Engineer: The target is a DUF4911 domain-containing protein from a Deltaproteobacteria bacterium.

Target sequence: MVVTRRVTDVVPIYLALPPREIAYVKFVFESYEGVAVVRTLDRHAAHLVVLVAPDFEADARAVVRSLAGEGACAETGPPAGFDGDWLGPED

Starting nanobody, numbered sequentially: EVQLVESGGGLVQPGGSLRLSCAASDYWFAINLIGWYRQAPGKGREFVAAINKNGGTEYADSVKGRFTISRDNSKNTVYLQMNSLRAEDTAVYYCAALAKLRILRFYWGQGTQVTVSS

Computed backbone of the complex, before any changes:
């Protein structure tokens, strides 16, 4: 069965992080396949969005807090000029 | 709580090899992801390598091709084989596991020193 993502079916968490941490952060969240997906919004500015199922939101935010406490990332709002298209090709 | 015990650190010459071990004494079944971080003096902790319960792996660019992470579920242990060691690999290496007992969080070991020096 192919799961279709929709705005109402996911919670976006926007992260800023050093470029060297992108692969790691993606690996962390994508290890929870089916409930979290990571998209790179701007590889050079190192901005990501983590798209999580609503039931996983609390866990996802706990992971974000742990990573942020180590300096690996910071939660942000959407990047300036971003139009909300998470489903397009990654940059 | 998840208890992680690292071993295998030591002093090695450039170009040498070491194998680090991280044993989880309890709650292995709850660990979704486990891996290694390192911290050199005056720097923050840096991701090195991780393996998830499905066998997927990820490496920092600085260690790709030289380090290999593996796991042995029968021993509740994760290994980091470090080859072609360089002076810049000198650091305290920490085992870290992402697990949910009540809440999803990272658990950390005490660290093991790796020193690469002539």
């Amino acid at each position: 069965m192919v799961v279709t993502r929709r705005v109402t079916d996911v919670v976006p968490i926007y992260l800023a992080l050093p470029p060297r941490e992108i692969a790691y952060v993606k690996f962390v969240f994508e290890s929870y396949e089916g409930v979290a997906v990571v998209r790179t919004l701007d590889r050079h500015a190192a901005h990501l969005v983590v798209l999580v199922a609503p039931d996983f939101e609390a866990d996802a935010r706990a992971v974000v807090r742990s990573l942020a406490g180590e300096g690996a990332c910071a939660e942000t709002g959407p990047p300036a000029g971003f139009d909300g298209d998470w489903l397009g090709p990654e940059d | 709580e998840v208890q992680l015990v690292e071993s295998g650190g030591g002093l090695v010459q450039p170009g040498g090899s070491l194998r680090l071990s991280c044993a989880a004494s309890d709650y292995w079944f709850a660990i979704n992801l486990i891996g290694w971080y390192r911290q050199a003096p005056g720097k923050g902790r840096e991701f090195v390598a991780a393996i998830n319960k499905n066998g997927g792996t990820e490496y920092a660019d600085s260690v790709k091709g030289r380090f290999t992470i593996s796991r042995d579920n029968s021993k509740n242990t994760v290994y980091l084989q470090m080859n072609s060691l360089r002076a810049e690999d000198t650091a305290v290496y920490y085992c870290a596991a992402l697990a949910k007992l009540r809440i999803l969080r990272f658990y950390w070991g005490q660290g093991t020193q790796v020193t690469v020096s002539s």

Analyst: All structures and binding outcomes here are computed rather than measured.

Engineer: Before I put N32F on the order sheet, does it hurt binding?

Analyst: No, it's predicted to help, and this variant becomes the template. Asn32 in CDR1 packs on the target's loop residue Tyr32, and phenylalanine keeps that contact, probably offering the ring a better nonpolar partner. The binder's Leu33 also gains target Ser31, while its Leu98 loses Tyr32.

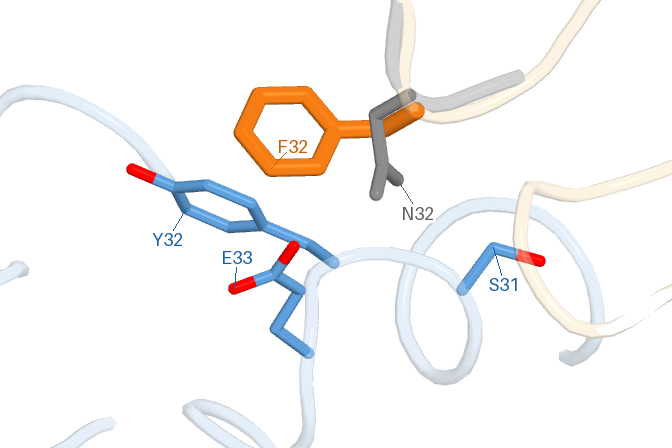
N32F near target Ser31, Tyr32 and Glu33, with the old side chain gray, the new one orange and target residues blue. Each close-up shows one of several predicted models, with close polar atoms joined by dashes; the description keeps to bonds found in a majority of the models.

Engineer: Good or bad for binding: F32P with E58I?

Analyst: Bad, by the prediction. Proline still meets target Tyr32, and Ile58 in CDR2 adds Tyr24 to glutamate's contacts with target Ala23 and Phe27. The binder's Leu98 gains Tyr32 and Val63, but its Asn52 loses packing on Ser31. Either edit could be responsible.

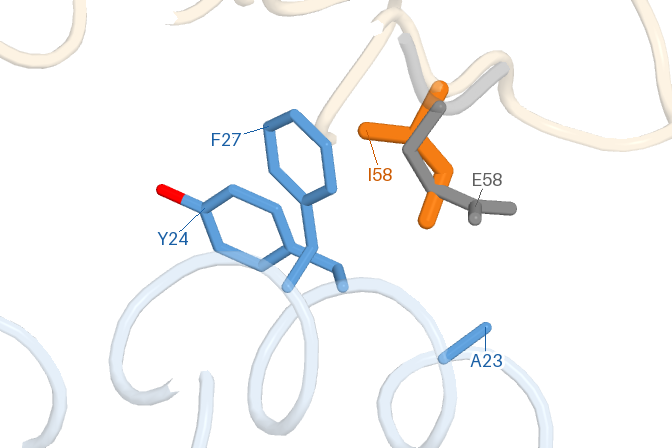
E58I beside target Ala23, Tyr24 and Phe27.

Engineer: What's the verdict on E58F alone?

Analyst: Unfavorable: weaker predicted binding. Phenylalanine also reaches target Tyr24 while keeping Ala23 and Phe27. The contacts don't explain the decline, but covering more of this helix with a nonpolar group isn't enough.

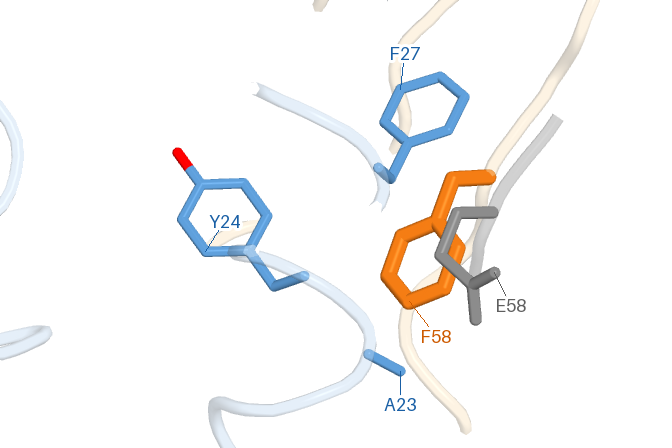
E58F beside target Ala23, Tyr24 and Phe27.

Engineer: Would ordering F32L with L98F cost us binding?

Analyst: Yes, predicted binding suffers badly. The template's Phe32 rests on target Tyr32, and its Leu98 in CDR3 only grazes Val28 and Val63. The variant has no reliable docking arrangement, so I can't read new contacts or separate the edits.

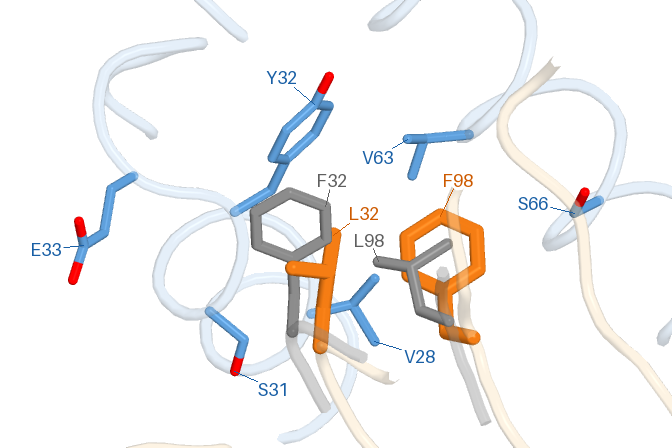
F32L and L98F with target Val28, Ser31, Tyr32, Glu33, Val63 and Ser66.

Engineer: G56P plus L98V: good or bad?

Analyst: Very bad in the model, with no convincing bound structure. Gly56 in CDR2 lies at the edge of target Phe27. Proline may restrict a backbone that needs freedom, and valine may withdraw position 98 from target Val28 and Val63.

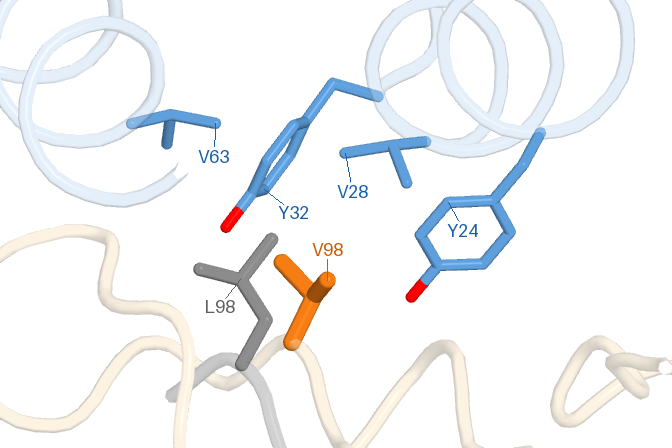
L98V with target Tyr24, Val28, Tyr32 and Val63.

Engineer: What's the binding verdict on F106Y?

Analyst: Unfavorable: modelled binding weakens. Phe106 in CDR3 packs on target Val28 and Ser66. Tyrosine keeps Ser66 and hydrogen-bonds to Tyr24, but loses Val28. Perhaps the new bond doesn't repay the lost nonpolar contact and the cost of taking a hydroxyl out of water.

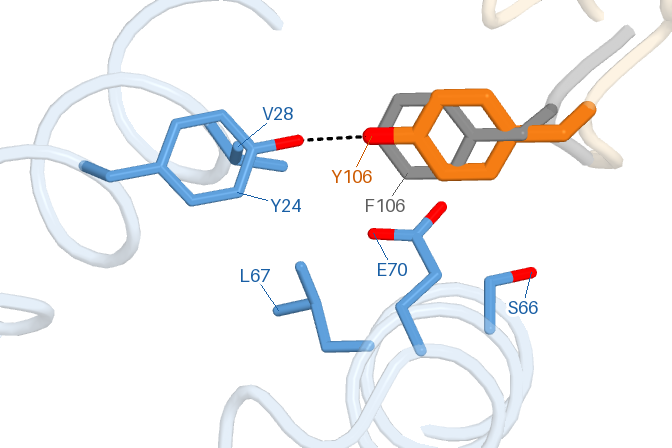
F106Y among target Tyr24, Val28, Ser66, Leu67 and Glu70.

Engineer: Before I order E58K with L104Y, do they hurt?

Analyst: Yes, predicted binding falls sharply, and the complex can't be placed with confidence. One edit reverses the charge beside target Ala23 and Phe27. The other enlarges CDR3's Leu104, which sits against target Tyr32, Asp59 and Val63. Crowding is plausible, but neither edit is isolated.

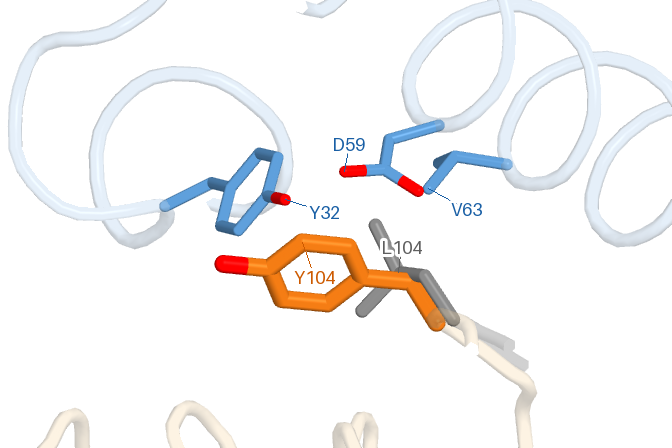
L104Y, laid onto the earlier design's pose, near target Tyr32, Asp59 and Val63.

Engineer: Good or bad: I51M with E58P?

Analyst: Very bad, with no dependable complex predicted. The binder's Ile51 only brushes target Phe27, whereas Glu58 packs on it and on Ala23. Proline removes a backbone hydrogen-bond donor, so it might distort CDR2, though methionine could contribute too.

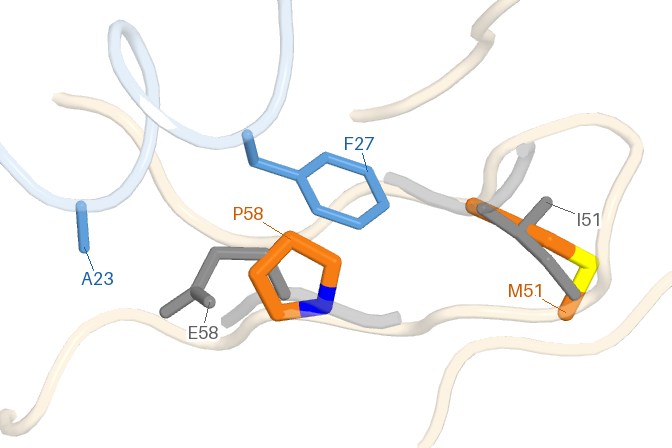
E58P and I51M near target Ala23 and Phe27.

Engineer: And the verdict on L33F?

Analyst: Unfavorable: weaker computed binding. Leucine and phenylalanine at this CDR1 position both contact target Phe27, Val28 and Ser31, but the binder's Asn52 loses its packing on Ser31. The larger ring may disturb its neighbors without reaching anything new.

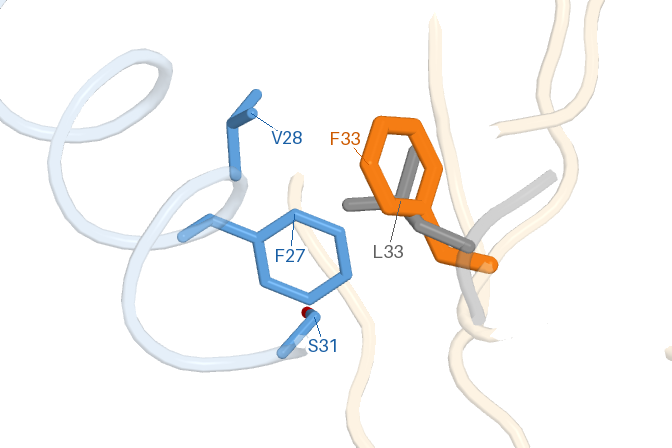
L33F against target Phe27, Val28 and Ser31.

Engineer: If G56A and L104V go on the order sheet, does binding suffer?

Analyst: No, it's predicted to improve, and both edits enter the template. Ala56, like glycine, just skims target Phe27. Val104 keeps target Tyr32 and Asp59 but gives up Val63. Elsewhere, the binder's Asn54 gains a hydrogen bond to target Glu33, and its Glu58 loses Ala23. Alanine might steady CDR2, or valine might seat more easily; the credit can't be divided.

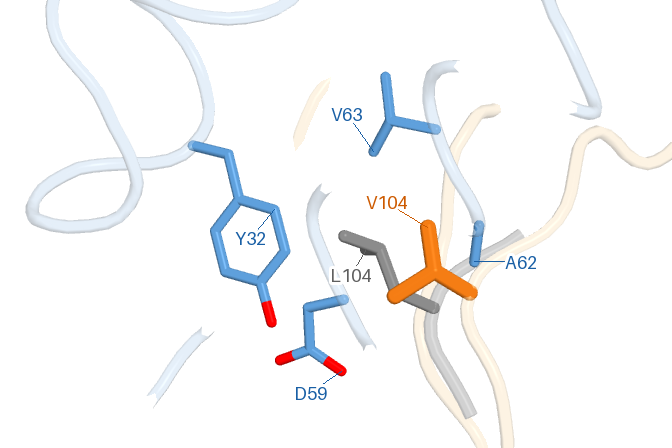
L104V with target Tyr32, Asp59, Ala62 and Val63.

Engineer: Is F106E good or bad for binding?

Analyst: Very bad, the prediction says, leaving no trustworthy pose. Phe106 packs on target Ser66 in this template. Glutamate removes the ring and puts negative charge near a helix bearing Leu67 and the acidic Glu70, probably a poor match for both.

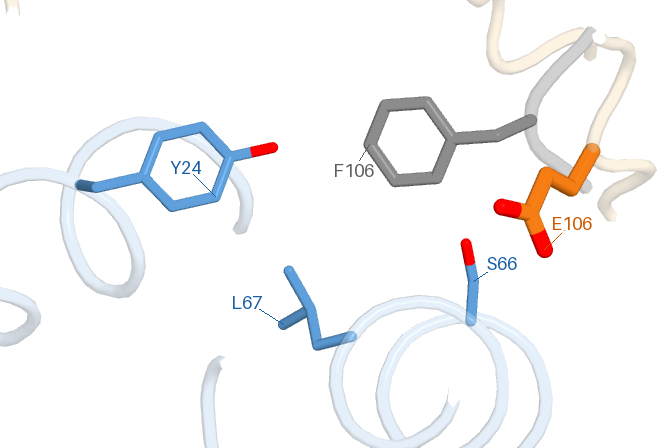
F106E near target Tyr24, Ser66 and Leu67.

Engineer: What's the verdict on L33T with I51A?

Analyst: Strongly unfavorable: much weaker predicted binding and no settled binding mode. Threonine is shorter and more polar than the leucine covering target Phe27, Val28 and Ser31. Ile51 hardly meets the target, but shrinking it could loosen CDR2's support. Either might do the damage.

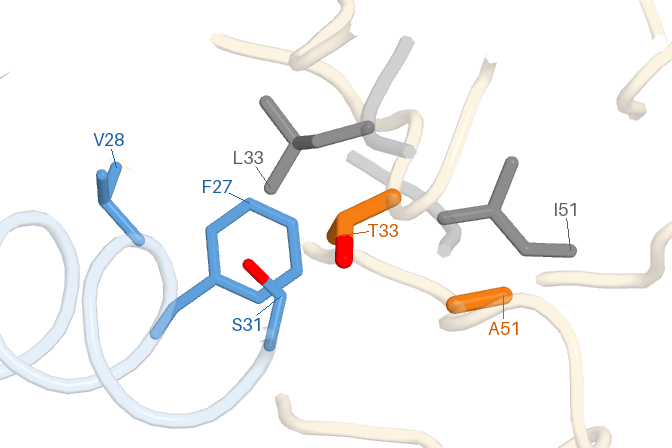
L33T and I51A near target Phe27, Val28 and Ser31.

Engineer: Before I order R105Y, does it hurt binding?

Analyst: Yes, predicted binding suffers. Arg105 in CDR3 makes glancing contact with target Ser66, and tyrosine makes no consistent contact at all. So small a contact change explains little, though losing positive charge near an acidic helix might matter.

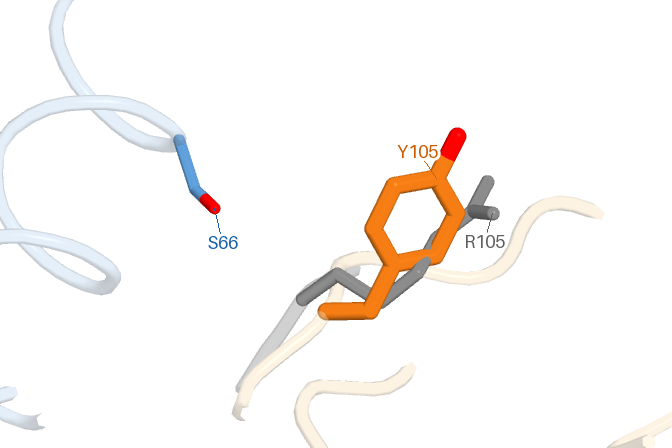
R105Y near target Ser66.

Engineer: Good or bad: L33F on the current template?

Analyst: Very bad in the model. Leu33 still packs on target Phe27, Val28 and Ser31, but phenylalanine now yields no credible complex. The edit fares poorly in both backgrounds, suggesting that this site is sized for leucine.

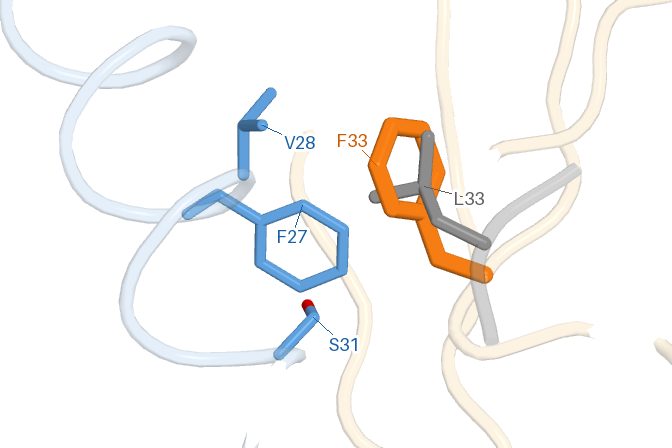
L33F with target Phe27, Val28 and Ser31.

Engineer: What's the binding verdict on A30S with L98Y?

Analyst: Favorable: stronger predicted binding, so the template takes both. Neither alanine nor serine at CDR1 position 30 holds a target contact. Leu98 only grazes target Val28, whereas Tyr98 packs on Val28, Val63 and Ser66 and hydrogen-bonds to Ser66 and Glu70. The binder's Phe32, Val104 and Phe106 also gain target Ser31, Ala62 and Glu70, respectively.

Tyrosine is the likelier cause, with a ring bridging two helices and a hydroxyl that finds partners, but it isn't isolated. The earlier phenylalanine lacks that hydroxyl, though it also comes paired with another edit.

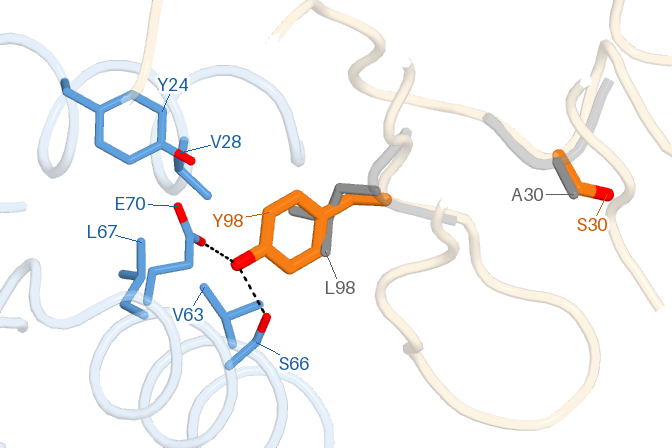
L98Y and A30S with target Tyr24, Val28, Val63, Ser66, Leu67 and Glu70.

Engineer: Would ordering T57V with K100T hurt binding?

Analyst: Yes, modelled binding drops, so the template stands. CDR2 position 57 only skims target Phe27 either way. Lys100 in CDR3 forms a salt bridge with target Asp59, while threonine packs on Tyr32 instead. The binder's Ile103 gains Ala58 and Asp59, and Val104 gains a backbone hydrogen bond to Asp59 but loses Ala62. Losing the charge pair probably outweighs those gains, although T57V may contribute.

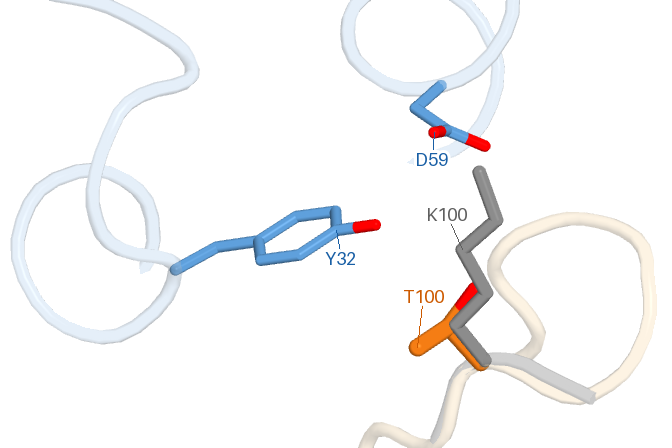
K100T near target Tyr32 and Asp59.

Engineer: Which design comes out best overall?

Analyst: The one carrying A30S, N32F, G56A, L98Y and L104V. Its predicted binding is far better than the start's, with moderate confidence in the interface.

Its sequence: EVQLVESGGGLVQPGGSLRLSCAASDYWFSIFLIGWYRQAPGKGREFVAAINKNGATEYADSVKGRFTISRDNSKNTVYLQMNSLRAEDTAVYYCAAYAKLRIVRFYWGQGTQVTVSS

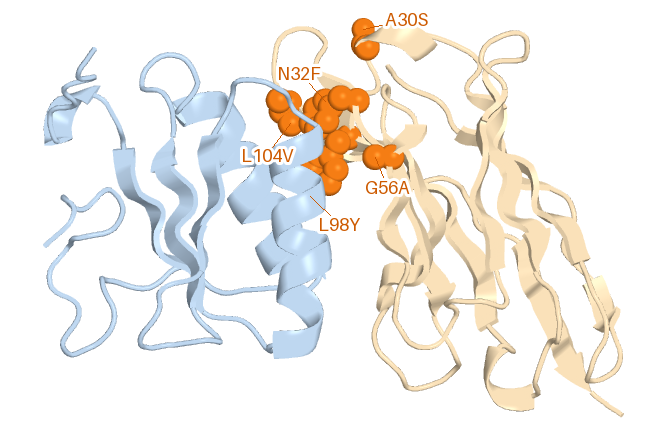
The final complex, target pale blue and binder pale orange, with side chains that differ from the start as orange spheres.

Engineer: What does this target want from a binder?

Analyst: The predictions favor closely fitted nonpolar side chains with a few well-placed polar partners. Along one target helix and the adjoining loop, they favor binder Phe32 against Tyr32 and Leu33 over Phe27, Val28 and Ser31. Asn52 hydrogen-bonds to target Ser31, while Ala56 and Glu58 flank Phe27. Framework Tyr37 and Phe47 hold target Tyr24, though no variant probes them.

On the other helix, they favor binder Tyr98 reaching Ser66 and Glu70, positive Lys100 opposite Asp59, compact Val104 by Asp59 and Ala62, and an unsubstituted phenyl ring at 106. The preferences at 56, 98, 100 and 104 rest on paired edits.

They disfavor phenylalanine at binder positions 33 and 58, tyrosine at 105, and a hydroxyl or negative charge at 106. Every variant introducing proline into CDR1 or CDR2 also fares worse, though always alongside another edit. Extra contacts alone don't ensure stronger predicted binding.